# Reshaping a minibinder for a KEOPS complex subunit

The starting design is a helical minibinder of 81 residues. It lays its second and third helices against a mostly helical face of its target, a KEOPS complex subunit from Nitrososphaerota.

Target sequence: MCWKSIGLRVRCLEILSEAEIRLTFENEEEAEIIAKSLEPDNQPLPRGLTLKMIRNGNAILFKIKCERSVRSLLTTMDDILCMANLALKTMRSLKI

Starting design: RKKELKNILREIKERFQEALENGDYDVEEVEPEEPDEETEEVVKLLKELYREAAKRGKRGFSYLFAKTWMINFFEALMKAL

The two are predicted to dock like this:
Amino acid sequence: MCWKSIGLRVRCLEILSEAEIRLTFENEEEAEIIAKSLEPDNQPLPRGLTLKMIRNGNAILFKIKCERSVRSLLTTMDDILCMANLALKTMRSLKI
Amino acid sequence: RKKELKNILREIKERFQEALENGDYDVEEVEPEEPDEETEEVVKLLKELYREAAKRGKRGFSYLFAKTWMINFFEALMKAL
């Protein structure tokens, strides 16, 4: 994993599953580029899936609420982590 | 080779946009004109990122990996270069 540290939290209820992902990067520039790529304004999310993203300095907190299956929640978390990792590798190869 | 990397990034972004609008499109044919080790590594990573985004975008959880996310990321990269 290319990020500096990660925090994960998952909570499953009968009608709602929730997860939090906290990624810490080496610097604010890395966090800002990734955060801008994931801004919710233009994102087509399926019904029953909510993603909230908060950046503070070199850290990004993702909050996911899922009224769909637990598998859908886990898939969304994997998508975030996989794509963030590849994006970070790419930025570092470009020396950004 | 900053200019060449920007051109390659632009071409990959355009192929990704075309794939999302019209169907799948292969980025494997995008190659640097005068490759060196650094440029080849970047092109490899950009192609890997495109392939992963396309795969995940077809699986129904596509917001992070659909055209808006990848387009925004490629634009941010070009601006940072």

Binder helix 2 runs along the target's Met83, Leu86, Thr90 and Leu94, with salt bridges at either end. Helix 3 reaches across to the target's Ser37 and Leu38, and the connecting loop touches target Pro46.

Each candidate makes one or more swaps in the incumbent, the best binder so far. All structures and outcomes here are computed predictions about the interface, not measurements.

## 1. What comes of leucine 45 to asparagine, lysine 55 to arginine, phenylalanine 61 to arginine and phenylalanine 73 to leucine?

Result: The candidate ranks better and becomes the incumbent.

On helix 2, Leu45 only grazes the target, whereas Asn45 rests against target Lys89 and Thr90 and hydrogen-bonds to Ser93. An amide plausibly suits that polar patch. Position 55 makes no lasting contact either way. Loop residue 61 gives up most of its packing, and Leu73 on helix 3 keeps target Ser37 and Ala87 but loses Ile33 and Met91. No single swap can take the credit.

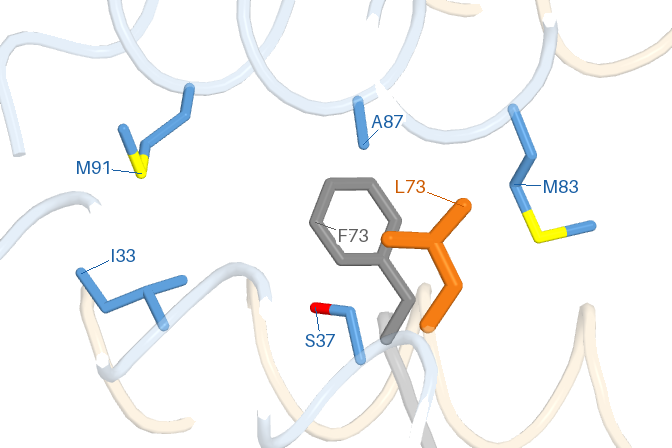
Phenylalanine 73 to leucine, with the old side chain gray, the new one orange and target residues including Ser37 and Ala87 blue. In every panel, a dashed line is a polar contact in that particular model; only those that persist from model to model count as bonds in the text.

## 2. What about glutamate 38 to isoleucine, serine 62 to aspartate, tyrosine 63 to leucine and leucine 81 to glutamine?

Result: This combination ranks far worse.

It has no reliable predicted placement, so only the old contacts offer clues. Isoleucine cannot keep the salt bridge from helix 2 to target Lys95. In the loop, Ser62 hydrogen-bonds to target Asp79, which might repel an aspartate. The other swaps alter loop residues that touch target Pro46 and Leu94.

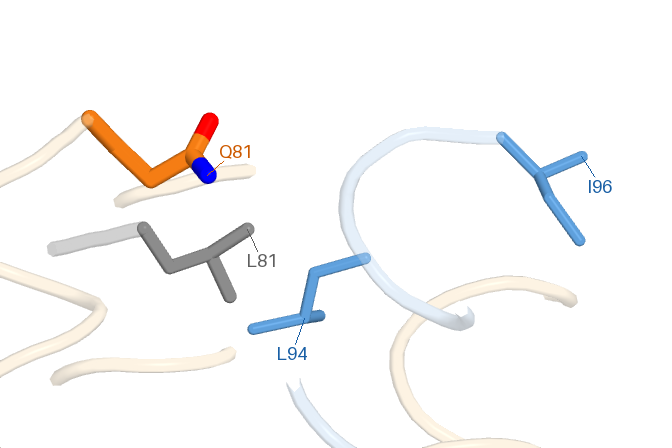
Leucine 81 to glutamine, beside target Leu94 and Ile96.

## 3. How do glutamate 38 to aspartate, glutamate 41 to leucine, serine 62 to leucine and leucine 77 to glutamate fare?

Result: They rank far worse, and the incumbent stays.

Where this binder sits is uncertain. In the incumbent, Leu77 on helix 3 meets target Met91, a greasy neighbor that probably suits a charge poorly. Leucine at 62 cannot make serine's side-chain hydrogen bond to target Asp79, and aspartate at 38 has less reach toward target Lys95. Binder Glu41 has little contact to lose.

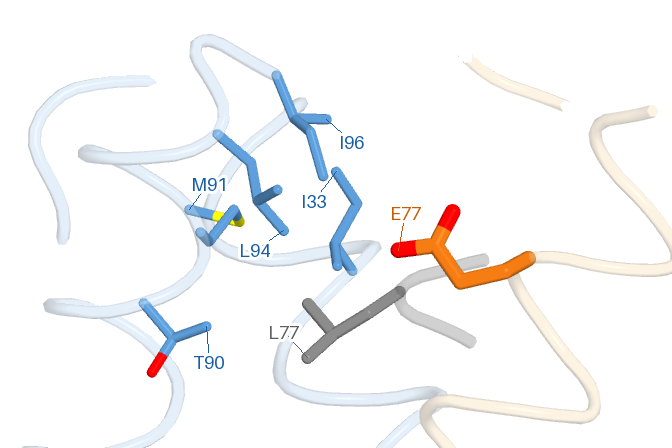
Leucine 77 to glutamate, overlaid on the earlier pose near target Met91 and Leu94.

## 4. What follows from phenylalanine 65 to tyrosine, leucine 73 to glutamine, leucine 77 to phenylalanine and leucine 81 to lysine?

Result: The ranking is far worse.

No dependable pose emerges. The original residues, on helix 3 and at the chain's end, are all hydrophobic and cover target residues including Met83, Ala87, Met91 and Leu94. Adding polarity and bulk along that strip may spoil the fit.

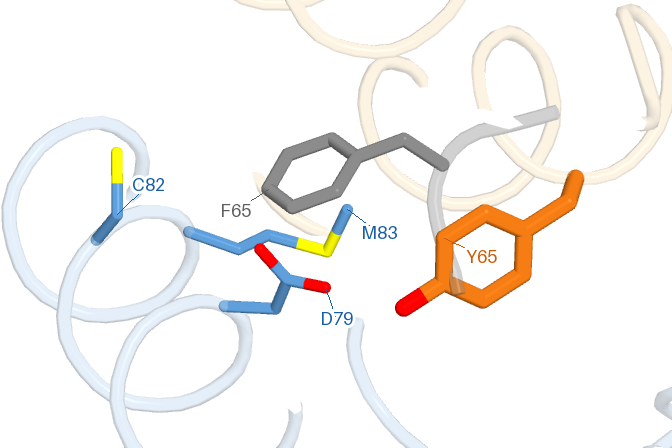
Phenylalanine 65 to tyrosine, overlaid on the earlier pose beside target Asp79, Cys82 and Met83.

## 5. What does valine 42 to threonine do?

Result: It ranks worse and is dropped.

Both side chains reach from helix 2 to target Ser93 and Leu94. Threonine has nearly valine's shape but trades a methyl for a hydroxyl, probably a poorer partner for leucine. Contacts also disappear elsewhere, including binder Asn45 against target Thr90.

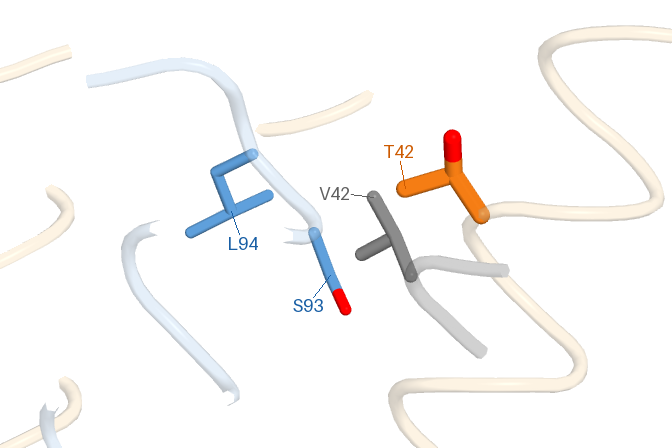
Valine 42 to threonine, next to target Ser93 and Leu94.

## 6. What happens with glutamate 38 to alanine, leucine 64 to asparagine, leucine 73 to tyrosine and alanine 76 to asparagine?

Result: The candidate ranks far worse.

It cannot be placed with confidence. Alanine removes the charge that pairs with target Lys95. On helix 3, Asn64 replaces a leucine lying against target Thr76, Asp79 and Ile80, while larger residues at 73 and 76 could crowd target Ser37. Any of these might contribute.

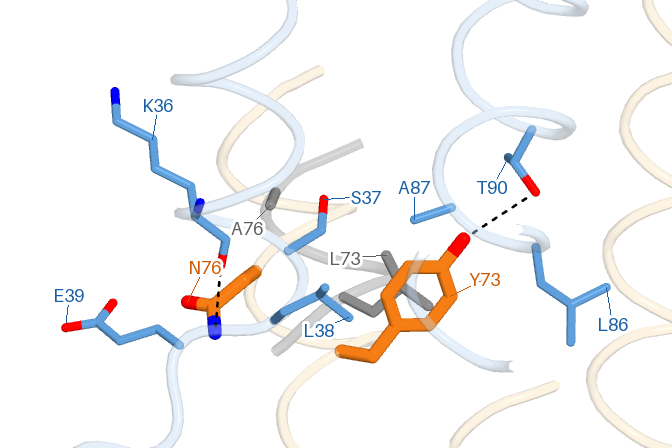
Leucine 73 to tyrosine and alanine 76 to asparagine, near target Lys36, Ser37 and Ala87.

## 7. How does leucine 5 to tyrosine compare?

Result: Tyrosine ranks worse, so leucine stays.

Either residue touches target Leu94 from helix 1, so that contact does not explain the difference. Elsewhere, binder Arg56 gains packing against target Asp79, but binder Thr68 loses a hydrogen bond to target Gln43, and binder Trp69 leaves target Glu39 and Pro40. The larger ring may nudge the whole binder.

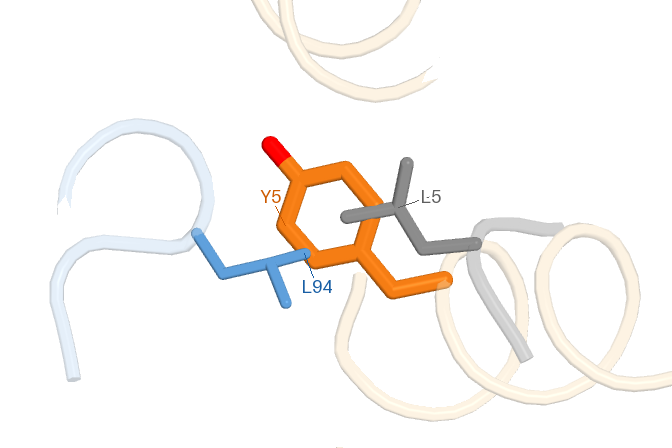
Leucine 5 to tyrosine, beside target Leu94.

## 8. What is the effect of phenylalanine 65 to alanine?

Result: The swap ranks better and is carried forward.

On helix 3, Phe65 lies against target Asp79, Cys82 and Met83, while Ala65 merely brushes Gln43 and Pro44. Other binder residues take up that surface: Leu49 reaches target Met83 and Arg56 packs against target Asp79. Binder Trp69 also gains a hydrogen bond to target Gln43. Removing the ring seems to let the binder settle differently, outweighing losses that include the salt bridge to target Lys95.

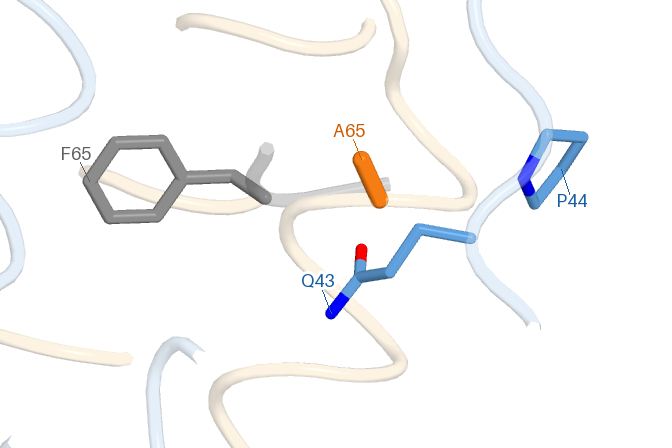
Phenylalanine 65 to alanine near target Gln43 and Pro44, with the old binder overlaid on the new pose.

## 9. Where do valine 42 to threonine and arginine 56 to methionine lead?

Result: Together they rank far worse.

The prediction gives no trustworthy arrangement for these helix 2 swaps. Thr42 has already ranked worse alone, in an earlier incumbent. Methionine preserves much of arginine's length but cannot form its salt bridges to target Asp78 and Asp79, a likely further cost.

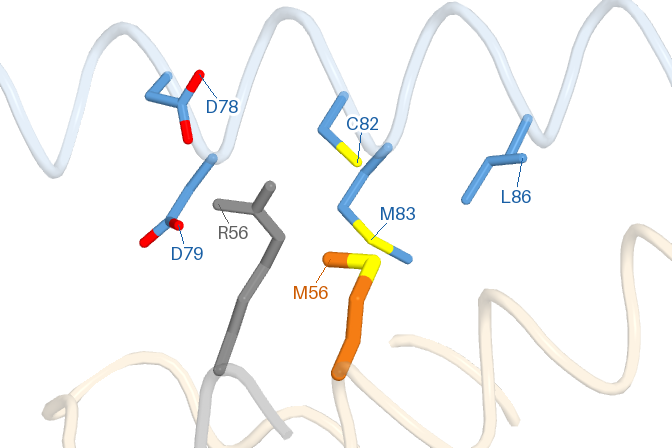
Arginine 56 to methionine, overlaid on the earlier pose near target Asp78, Asp79 and Cys82.

## 10. What does leucine 73 to threonine change?

Result: Threonine ranks better, giving a new incumbent.

This helix 3 position keeps its contact with target Ala87 and lets go of Ser37. One turn along, binder Leu77 gains target Thr90 and loses Ile96. A compact side chain may help the helix lie comfortably, though the contacts alone do not settle the reason.

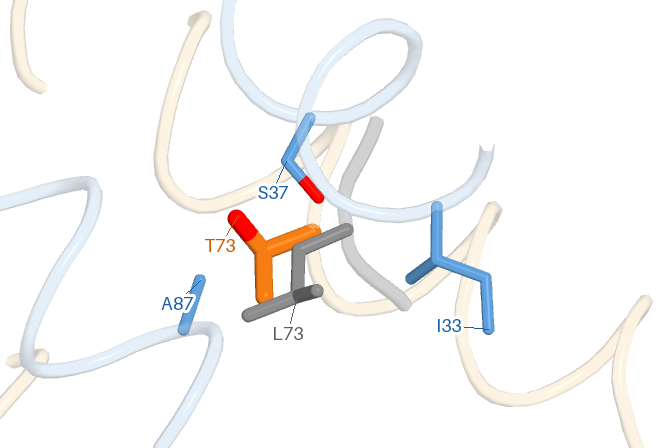
Leucine 73 to threonine, among target Ile33, Ser37 and Ala87.

## 11. How about arginine 56 to lysine with arginine 61 to glutamine?

Result: The pair ranks far worse.

On helix 2, Lys56 keeps the salt bridge to target Asp79 but not the one to Asp78. In the incumbent's loop, Arg61 now bridges to target Asp79 and hydrogen-bonds to Thr76, whereas Gln61 only leans on target Pro46. Both swaps reduce charge pairing with the acidic patch, which probably favors arginine's broad, forked tip.

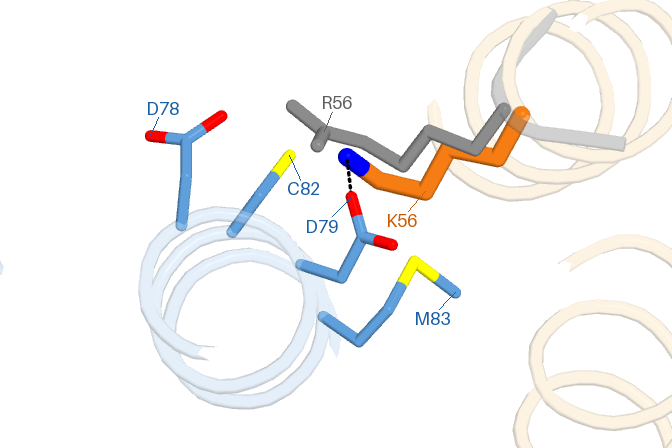
Arginine 56 to lysine, with target Asp78, Asp79, Cys82 and Met83.

## 12. What do threonine 73 to glutamine and alanine 76 to methionine bring?

Result: This candidate ranks far worse than the incumbent.

Its position on the target is unresolved. Before the swaps, Thr73 touches target Ala87, and Ala76 skims target Ile33, Lys36 and Ser37. Both replacements are longer, so they may prop helix 3 away from the surface.

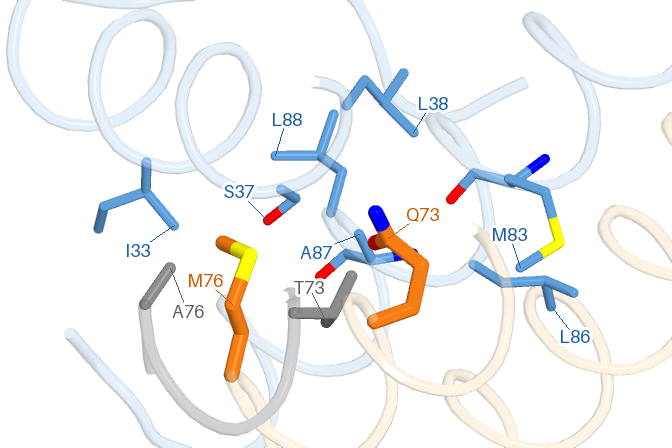
Threonine 73 to glutamine and alanine 76 to methionine, overlaid on the earlier pose near target Ile33, Ser37 and Ala87.

## 13. How do tryptophan 69 to methionine and asparagine 72 to lysine play out?

Result: They rank far worse, and neither is kept.

From helix 3, Trp69 nestles among target Leu38, Gln43, Leu51, Asp79, Ile80 and Met83 and hydrogen-bonds to the Leu38 backbone. Methionine retains only the packing with target Leu38 and Met83. Position 72 touches target Ser37 either way, so the missing ring is the likelier cause, though this pair cannot isolate it.

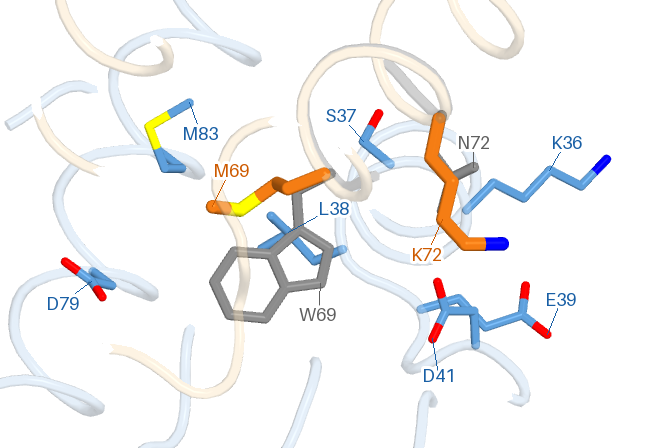
Tryptophan 69 to methionine and asparagine 72 to lysine, near target Ser37, Leu38 and Met83.

## 14. What comes of leucine 64 to glutamine and threonine 68 to glutamine?

Result: The candidate ranks better and takes over as incumbent.

Both positions, early in helix 3, keep their partners: target Pro44 for 64 and target Gln43 for 68. Binder Ser62 also gains contact with target Pro46. Long, polar glutamines may suit this target loop, but such similar contacts explain little, and neither swap is tested alone.

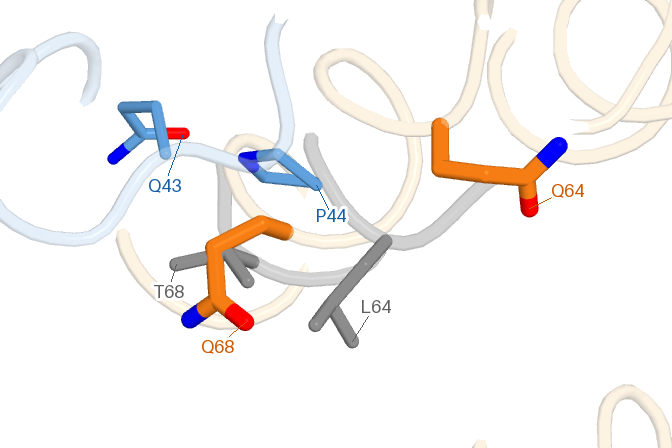
Leucine 64 to glutamine and threonine 68 to glutamine, beside target Gln43 and Pro44.

## 15. How does tryptophan 69 to tyrosine fare?

Result: This single swap ranks far worse.

Tyrosine still reaches from helix 3 to target Leu38 and Met83, and it hydrogen-bonds to the Met83 backbone. It loses tryptophan's hydrogen bonds to target Leu38 and Gln43, along with packing against Gln43, Leu51, Asp79 and Ile80. The site appears to need tryptophan's broad double ring and its NH group, beyond simply an aromatic residue.

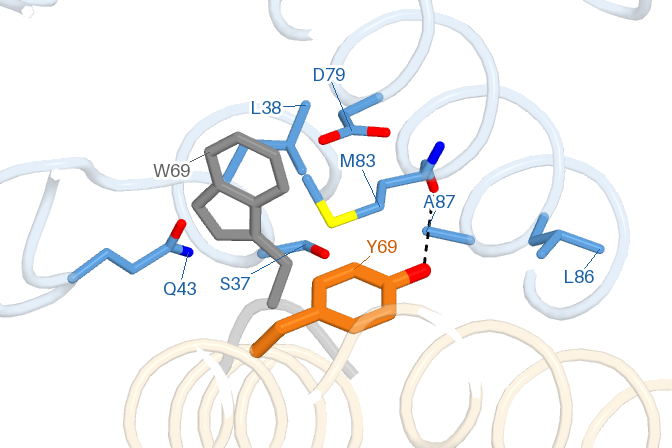
Tryptophan 69 to tyrosine, among target Leu38, Gln43, Asp79 and Met83.

## 16. What happens with glutamate 52 to lysine and arginine 59 to tyrosine?

Result: The incumbent holds, as this pair ranks far worse.

On helix 2, Lys52 keeps target Leu86 but loses Cys82. Arg59 forms a salt bridge with target Asp79, while Tyr59 finds no consistent partner. Losing that bridge may matter, and reversing the charge at 52 could also repel the binder's own Arg56.

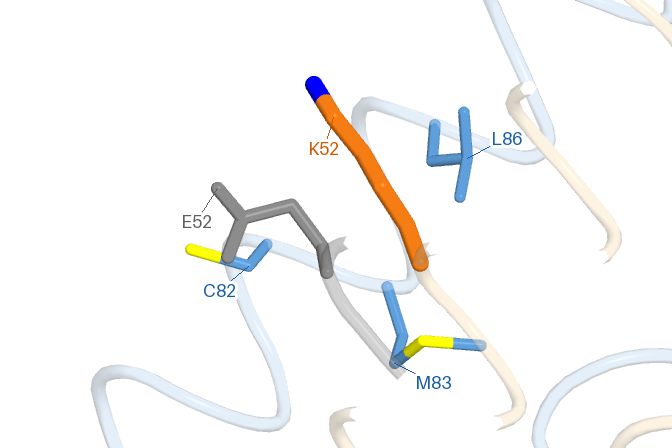
Glutamate 52 to lysine, near target Cys82, Met83 and Leu86.

## What this target wants from a binder

Candidate 14 is the overall best. It ranks far better than the start and has a confidently predicted interface. It carries Asn45, Arg55, Arg61, Gln64, Ala65, Gln68 and Thr73.

Final design: RKKELKNILREIKERFQEALENGDYDVEEVEPEEPDEETEEVVKNLKELYREAARRGKRGRSYQAAKQWMINTFEALMKAL

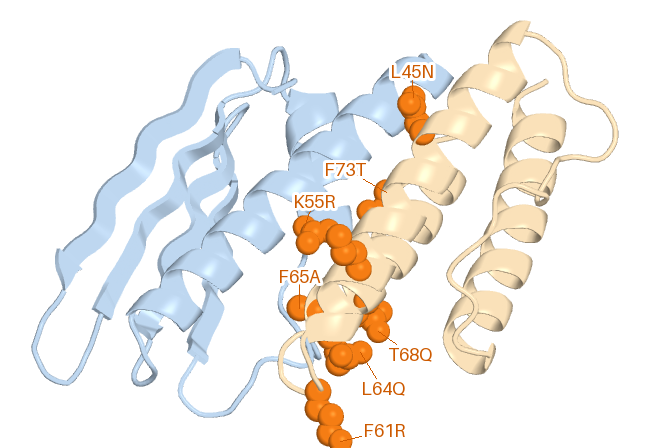
The final complex, with the target pale blue, the binder pale orange and side chains that differ from the start as orange spheres.

The predictions favor tryptophan at binder position 69, spanning target Leu38, Ile80 and Met83 while donating a hydrogen bond. They also favor arginines at binder positions 56 and 59, and possibly 61, around target Asp78 and Asp79, although that evidence comes from combined swaps.

Along the target helix from Met83 to Leu94, the preferred pattern is aliphatic packing from binder Leu5, Val42, Leu46, Leu49 and Leu77. Beside it, binder Asn45 and Glu48 supply polar partners for target Ser93 and Lys89. Helix 3 does best with small residues at 65 and 73, probably also 76, and with glutamines at 64 and 68 facing the target loop.

The predictions argue against shrinking Trp69, removing positive charge opposite the acidic patch, making the leucine and valine contacts polar, or adding bulk at binder positions 5, 65, 73 and 76.